The binder covers a patch on an acyl-CoA thioesterase from an Acidobacteriota bacterium, where a helix lies beside the exposed edge of a β-sheet. Every binding effect described here is a prediction from computer-generated structures, and none has been measured.

Target sequence: MENQSKKNKVAEQTETLNQKPKVHSDAAIRITMMPRDTNAHGTVFGGVVLSYIDVAGGVEAVRHTHHDRFVTVAMREIVFLEPVFIGDLVSFYAKTVKVGKTSITVKVIVEAERFGNHGQTVRVTEADVTYVAINQYREKVKIGE

Starting binder, 65 residues: HDFADNEMRFVLPMDPDDAFRLFLSLADVFFEMMAENSPYDRIRFSWEPDDKGNVHLSIKFEKKD

Backbone model:
């Protein structure tokens, strides 16, 4: 059995990917992209988006578990779908999908609202990010210790 | 068939922090590739550690068709 979630994750809520982003402030991060985040053509660098994905997932991990320190250990199924442009309002939605003894996996969904076209929202990227709880010495610990 | 041919796999001796930083740089490259005359409409990649001090990286290029 490769999937530990059946045995150790009974308490987790399986968050569906169909859970729509809300209009209100449920986003872990909401930000307007700046010119410094873009290439010469006004397209936002993928690394910038990926960095925000990691931060958004980390925010969810802390809030869900109340554990202070995590390290990113894996990202799975990072899918690039649409570009992000300067002036876009970009929202990062994070939901916990699995909690282990020392790890937590968070689904991050990224949407861009196009500047100058109210209500036009596109899915940009999604990813599963896995974090491991650590202590102040960067040693792996059980979540909540 | 040959879907394995559109997927690249690497085993790199590095820790997860270094792997994450590498992926930030790779993401910039991937965005530029997707903005060019690419036959692919999405790039899927994953990274995860093993228990021997390596990171396994997978990159897959996918077409709309």
């Amino acid at each position: 059995m490769e999937n530990q979630s059946k045995k150790n994750k009974v308490a987790e809520q399986t968050e569906t990917l169909n859970q729509k982003p809300k209009v209100h402030s449920d986003a872990a991060i909401r930000i307007t992209m700046m010119p410094r985040d873009t290439n010469a053509h006004g397209t936002v660098f993928g690394g910038v988006v990926l960095s925000y994905i990691d931060v958004a997932g980390g925010v969810e991990a802390v809030r869900h578990t109340h554990h202070d320190r995590f390290v990113t250990v894996a990202m799975r199924e990072i899918v690039f779908l649409e570009p992000v442009f300067i002036g876009d309002l970009v929202s990062f939605y994070a939901k916990t999908v699995k909690v282990g003894k020392t790890s937590i996996t968070v689904k991050v969904i990224v949407e861009a609202e196009r500047f100058g076209n109210h209500g036009q929202t596109v899915r940009v990227t999604e990813a599963d990010v896995t974090y491991v709880a650590i202590n102040q010495y960067r040693e792996k610990v059980k979540i909540g210790e | 068939h040959d879907f394995a041919d559109n997927e690249m796999r690497f085993v790199l001796p590095m820790d997860p922090d270094d792997a994450f930083r590498l992926f930030l740089s790779l993401a910039d490259v991937f965005f530029e590739m997707m903005a060019e005359n690419s036959p692919y409409d999405r790039i899927r990649f994953s990274w995860e550690p093993d228990d021997k001090g390596n990171v396994h990286l997978s990159i897959k290029f996918e077409k709309k068709d």

The binder's first helix rests against the target helix bearing Gly46, Gly47 and Leu50. Its second strand pairs with the target's edge strand through backbone hydrogen bonds to target Met75, Ile78 and Phe80.

## Round 1: the end of the strand

S46F/W47L/P49F alters binder Ser46, which hydrogen-bonds to the backbone of target Glu77; Trp47, which lies along target Thr72 to Met75; and Pro49, which grazes target Val73 and Ala74. The variant is predicted to engage the target less strongly than the starting design. No reliable pose emerges, though losing a hydroxyl and a broad ring could both matter.

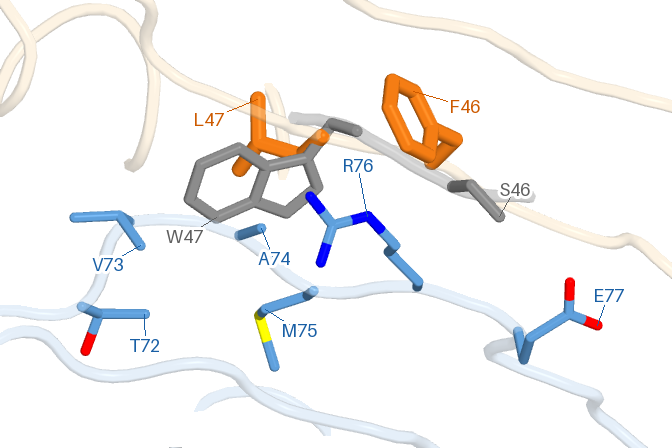
W47L and S46F beside target Thr72 to Glu77, with old side chains gray, new ones orange and target residues blue. In every panel, a dashed line is a polar contact in that particular model; a bond that most other predictions lack is treated as absent in the text.

## Round 2: helix and strand

In F23Y/R42K, binder Phe23 starts against target Leu50, and Arg42 against target Val79 and Leu81. With these changes, the modelled complex is weaker. Its geometry is uncertain, but a tyrosine hydroxyl may be unwelcome beside a leucine.

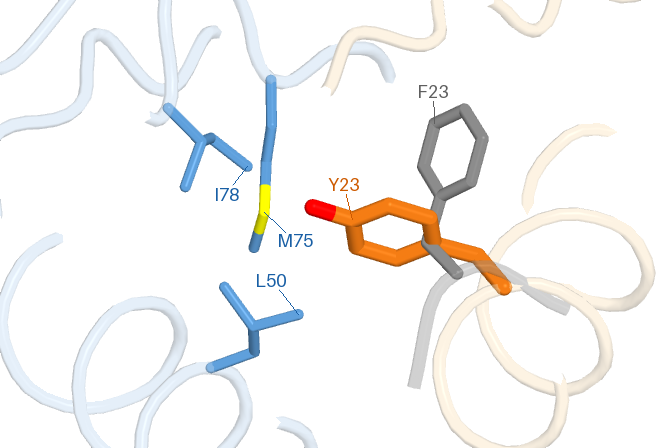
F23Y near target Leu50, Met75 and Ile78.

## Round 3: a ring and a charge

F31I/E48Q replaces binder Phe31, which touches target Gly46 and Phe80, and Glu48, which forms a salt bridge with target Arg76. Predicted affinity comes out behind that of the starting design. Glutamine cannot keep the charge pair, but without a dependable pose the cause stays open.

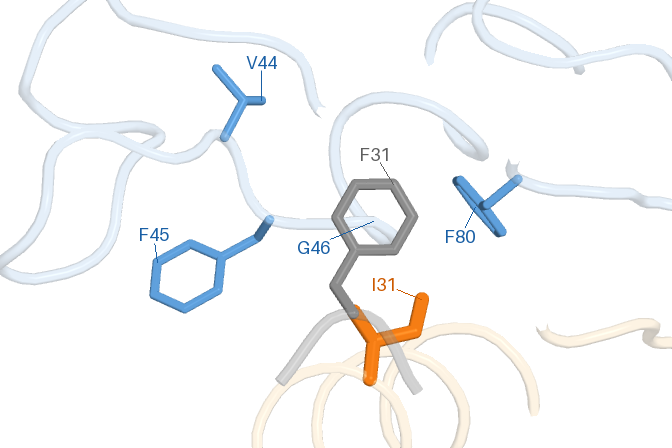
F31I near target Gly46 and Phe80.

## Round 4: positions 23 and 48

F23Y/E48G revisits binder Phe23, beside target Leu50, and Glu48, the partner of target Arg76. Computed recognition is poorer than in the starting design, and the binder's placement is unclear. Both tyrosine variants do worse, although glycine could also loosen the strand.

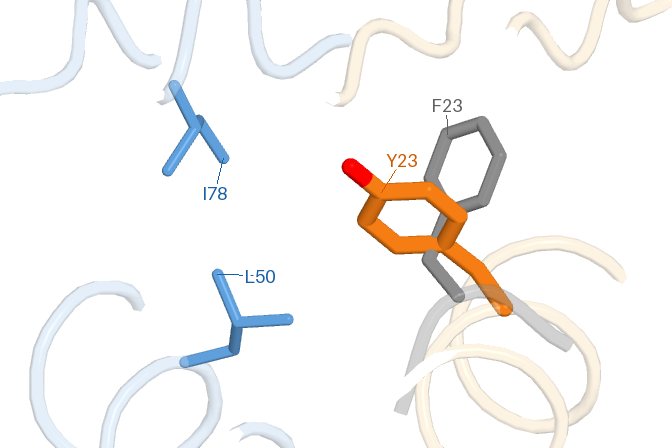
F23Y beside target Leu50 and Ile78.

## Round 5: the paired strand

I43M/W47Y changes binder Ile43 and Trp47, whose backbones bond to target Phe80 and Met75 respectively. Per the model, binding moves downward, with no convincing pose. Both new residues can make the same backbone bonds, so side-chain fit is the likelier problem.

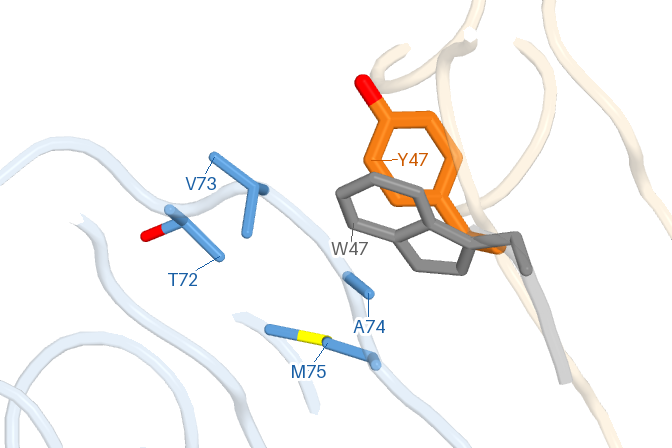
W47Y beside target Thr72 to Met75.

## Round 6: adding hydroxyls

A27S/S46Y/E48D alters binder Ala27, nestled among target Gly46, Leu50 and Phe80, along with Ser46 and Glu48, which bond to target Glu77 and Arg76. The prediction suggests that this variant binds far less strongly than the starting design. No trustworthy pose results; a hydroxyl in alanine's nonpolar niche is one possible cost.

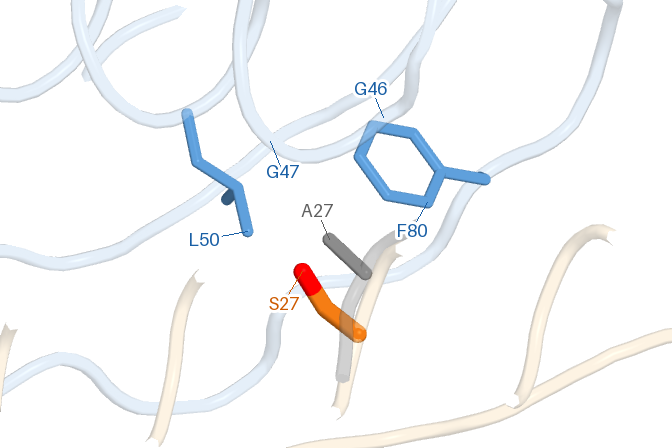
A27S among target Gly46, Gly47, Leu50 and Phe80.

## Round 7: two phenylalanines

F31T/F45M replaces binder Phe31, against target Gly46 and Phe80, and binder Phe45, against target Ile78 and Phe80. The variant is predicted to engage the target far more strongly than the starting design, and both changes are carried forward.

Both new residues keep those contacts. Binder Thr31 also hydrogen-bonds to the backbone of target Gly46, while binder Asp28 loses its bond there and Glu32 reaches target Asn39. Two rings may have crowded target Phe80, which a small threonine and a flexible methionine could relieve.

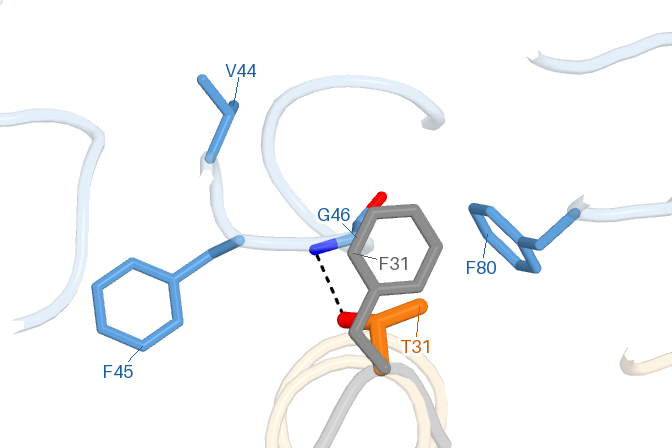
F31T beside target Gly46 and Phe80.

## Round 8: loop and strand

E36A/I43F/E48F changes binder Glu36, which has no steady target contact, Ile43, against target Phe80, and Glu48, paired with target Arg76. With these changes, the modelled complex is about as tight as that of the best design so far, which is retained.

Binder Phe43 keeps the contacts with target Phe80, which Met34 now touches too, along with target Pro83. Binder Phe48 leans on target Arg76 without a salt bridge, suggesting that this charge pair can be spared or offset.

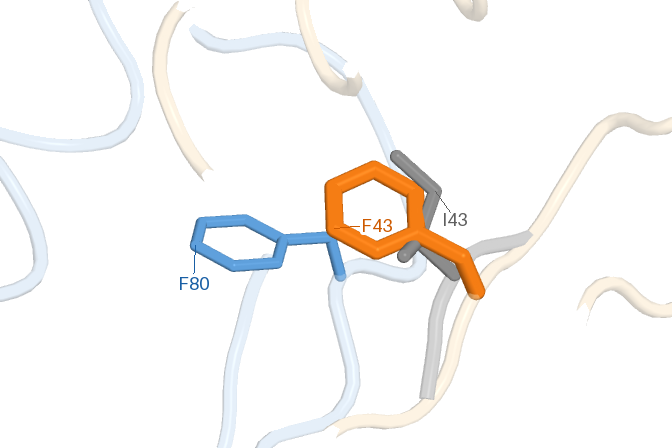
I43F beside target Phe80.

## Round 9: exchanging nonpolar residues

A35L/M45F/W47F alters binder Ala35, touching target Thr43; Met45, on target Ile78 and Phe80; and Trp47, along target Thr72 to Met75. Predicted affinity comes out far behind that of the best design so far.

Binder Leu35 still touches target Thr43, but Phe47 no longer reaches target Thr72, and binder Ala27 loses its packing. The restored ring at binder position 45 may push the helix away, despite an added backbone bond to target Glu77.

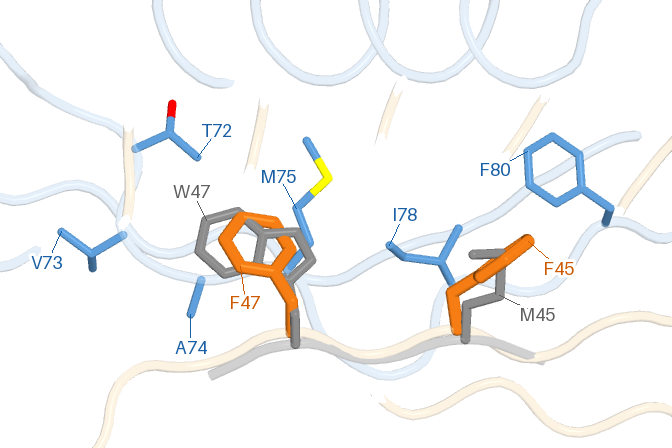
W47F and M45F near target Thr72 to Met75, Ile78 and Phe80.

## Round 10: alanine and tryptophan

A27I/W47M enlarges binder Ala27, among target Gly46, Leu50 and Phe80, and replaces Trp47, along target Thr72 to Met75. Computed recognition is far poorer than in the best design so far.

Binder Met47 keeps its backbone bond but packs only against target Ala74. Binder Ile27 retains alanine's neighbors, yet Thr31 loses target Gly46. Reduced strand coverage and a displaced helix may both contribute.

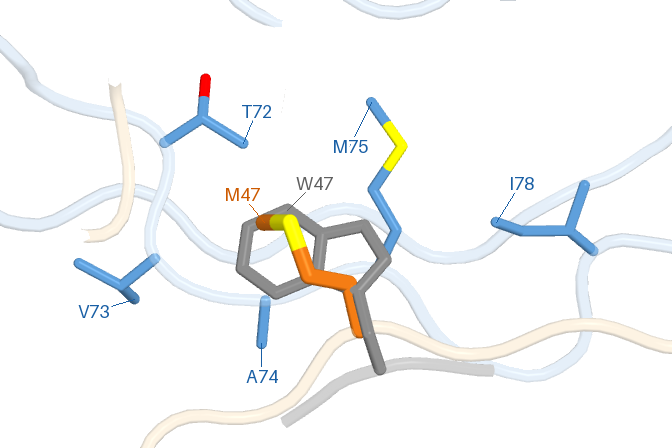
W47M near target Thr72 to Met75 and Ile78.

## Round 11: along the helix

F23L/A35F changes binder Phe23, now resting on target Ile78, and Ala35, touching target Thr43. Per the model, binding moves upward relative to the best design so far, and both changes are kept.

Binder Leu23 settles on target Leu50, while Phe35 spreads across target Phe80, Leu81, Glu82 and Pro83. Covering that strand end and loop plausibly outweighs the lost contacts of binder Pro16 and Ser46, though neither change is tested alone.

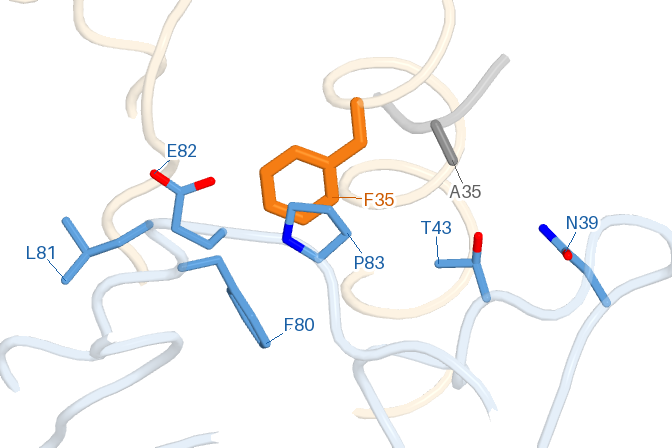
A35F near target Thr43 and Phe80 to Pro83.

## Round 12: two nonpolar contacts

L24A/F35R replaces binder Leu24, on target Gly47 and Leu50, and Phe35, across target Phe80 to Pro83. The prediction suggests that this variant binds far less strongly than the best design so far. Binder Ala24 scarcely reaches the target helix, and Arg35 keeps only target Pro83, so nonpolar packing probably suffers at both sites.

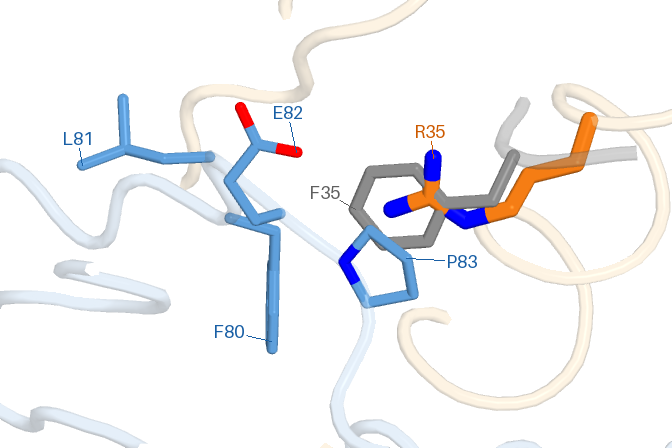
F35R beside target Phe80 to Pro83.

## Round 13: polar residues in the helix

D28L/T31L alters binder Asp28, which touches target Phe45 and hydrogen-bonds to the backbone of target Gly47, and Thr31, now touching only target Phe80. The variant is predicted to engage the target far less strongly than the best design so far.

No credible pose is found. Backbone NH groups at the start of a helix favor an acceptor such as aspartate, and leucine would leave this part of the target unsatisfied.

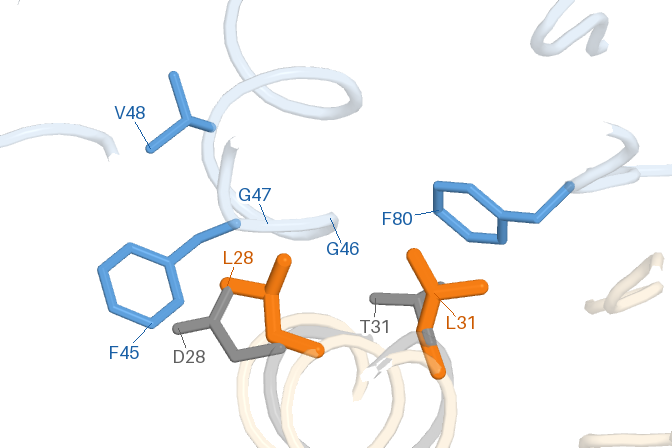
D28L/T31L laid onto the earlier design's pose, near target Phe45 to Val48 and Phe80.

## Round 14: facing the target helix

L24E/A27N/E48D changes binder Leu24 and Ala27, both against target Leu50, and Glu48, paired with target Arg76. With these changes, the modelled complex is much weaker than that of the best design so far.

Binder Glu24 bonds to target Ser51, Asn27 bonds to the backbone of target Gly47, and Asp48 keeps the salt bridge. However, leucine's packing is gone, and binder Thr31 and Ile43 stop packing against target Phe80. The new hydrogen bonds apparently cannot repay lost packing and the burial of polar groups.

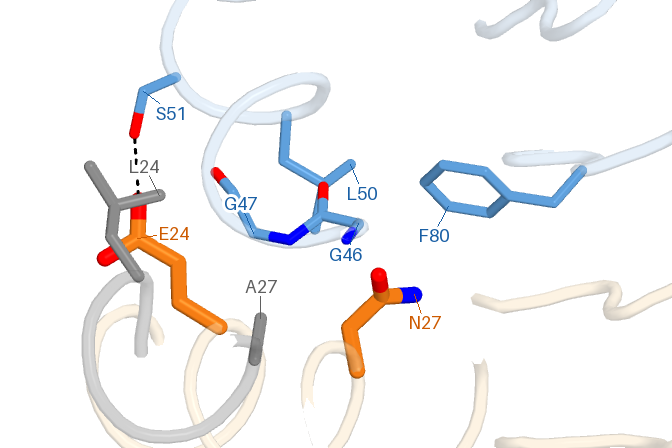
A27N and L24E near target Gly46, Gly47, Leu50, Ser51 and Phe80.

## Round 15: positions 23 and 35

L23F/F35V replaces binder Leu23, on target Leu50, and Phe35, across target Phe80 to Pro83. Predicted affinity comes out behind that of the best design so far. Binder Phe23 returns to target Ile78, and Val35 only brushes target Thr43. This resembles the arrangement before round 11, supporting the value of that pair of changes.

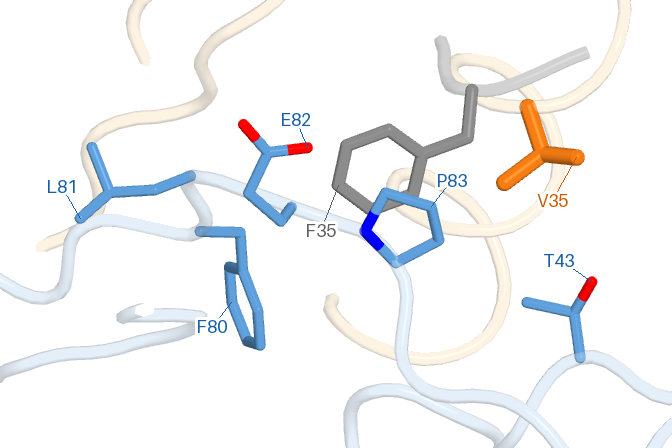
F35V near target Thr43 and Phe80 to Pro83.

## Round 16: size and charge

F20L/A27R/R42V alters binder Phe20, on target Asp54 and Met75; Ala27, among target Gly46, Leu50 and Phe80; and Arg42, on target Val79 and Leu81. Computed recognition is far poorer than in the best design so far. The pose is unresolved, but a long, charged arginine seems unlikely to fit alanine's niche.

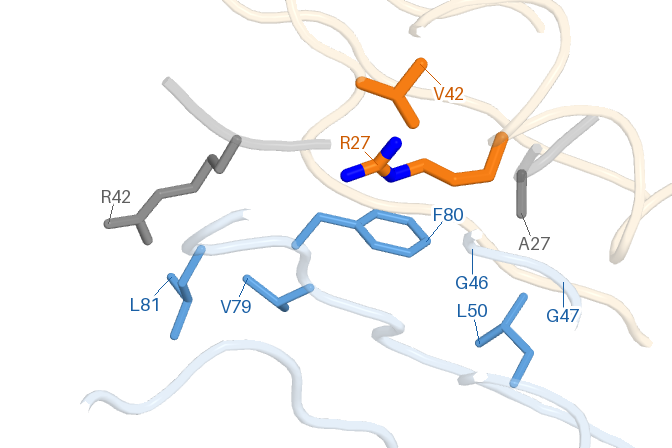
A27R and R42V near target Gly46, Leu50 and Val79 to Leu81.

## Round 17: arginines out and in

F20R/R42Q/R44S changes binder Phe20, on target Asp54 and Met75; Arg42, on target Val79 and Leu81; and Arg44, which touches target Val79 and pairs with target Glu77. Per the model, binding moves sharply downward from the best design so far.

Binder Gln42 preserves its contacts, but Arg20 hardly meets target Asp54 despite their opposite charges, and Ser44 loses the salt bridge. Those two positions are the likelier causes.

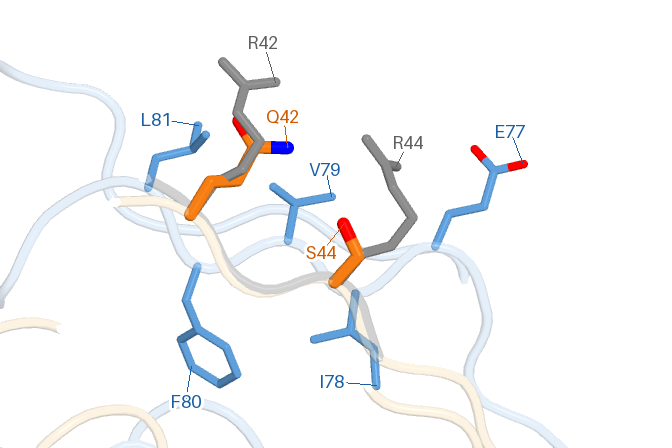
R42Q and R44S along target Glu77 to Leu81.

## Round 18: two leucines

D28L/F35L replaces binder Asp28, bonded to the backbone of target Gly47, and Phe35, across target Phe80 to Pro83. The prediction suggests that this variant binds far less strongly than the best design so far. As in round 13, no reliable pose accompanies D28L, which points toward the aspartate, although losing the ring may also count.

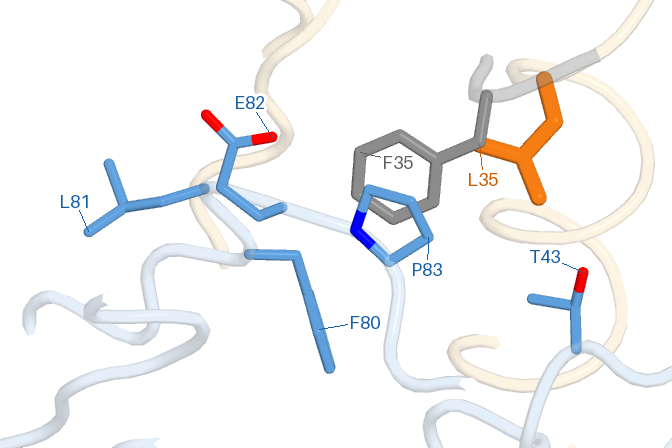
F35L near target Thr43 and Phe80 to Pro83.

## Round 19: the rim of the interface

M33I/E36Q/I43L changes binder Met33, which has no steady target contact; Glu36, now touching target His41; and Ile43, against target Phe80. The variant is predicted to engage the target more strongly than the best design so far, and all three changes are kept.

Binder Ile33 and Gln36 make no steady contact, Leu43 keeps isoleucine's contacts, and Met34 joins the packing on target Phe80. That contact also appeared in round 8 without a net gain, so the contacts do not fully explain the result.

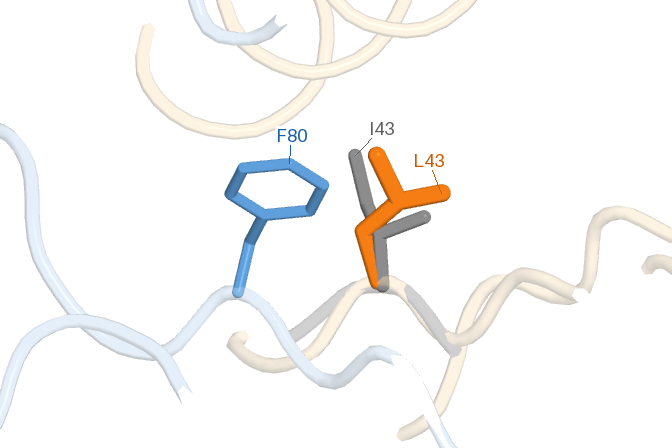
I43L beside target Phe80.

## What this target wants from a binder

The best design overall carries F23L/F31T/M33I/A35F/E36Q/I43L/F45M. It has a confidently modelled interface and is predicted to bind far more strongly than the starting design.

Final binder: HDFADNEMRFVLPMDPDDAFRLLLSLADVFTEIMFQNSPYDRLRMSWEPDDKGNVHLSIKFEKKD

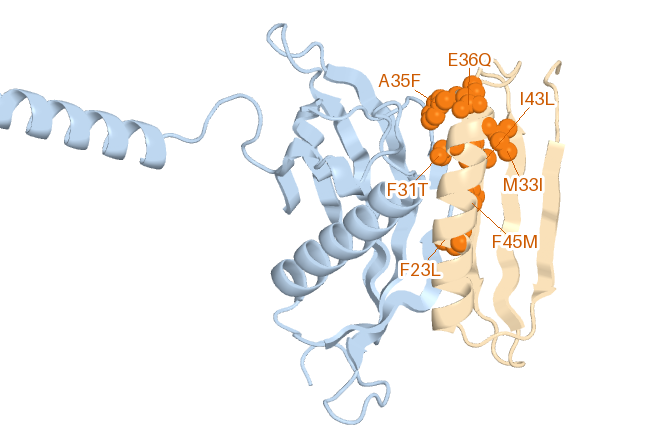
The final complex, with the target pale blue, the binder pale orange and side chains that differ from the start as orange spheres.

Because changes came in groups, the preference at each position is an inference. The predictions favor a strand paired with the target's sheet edge through binder positions 43, 45 and 47. They favor flexible methionine at 45, broad tryptophan at 47, and arginine at 44 opposite target Glu77. Position 43 accepts several nonpolar residues, and the salt bridge at 48 appears negotiable.

On the binder's helix, they favor phenylalanine at 20, leucines at 23 and 24 against target Leu50, small alanine at 27, and aspartate at 28 to meet the backbone of target Gly47. Compact threonine at 31 and aromatic phenylalanine at 35 help enclose target Phe80, with the ring extending to target Pro83.

The predictions disfavor bulk or polarity at binder position 27, leucine at 28, smaller side chains at 35 and 47, and charges in place of the nonpolar contacts at 20, 24 and 35.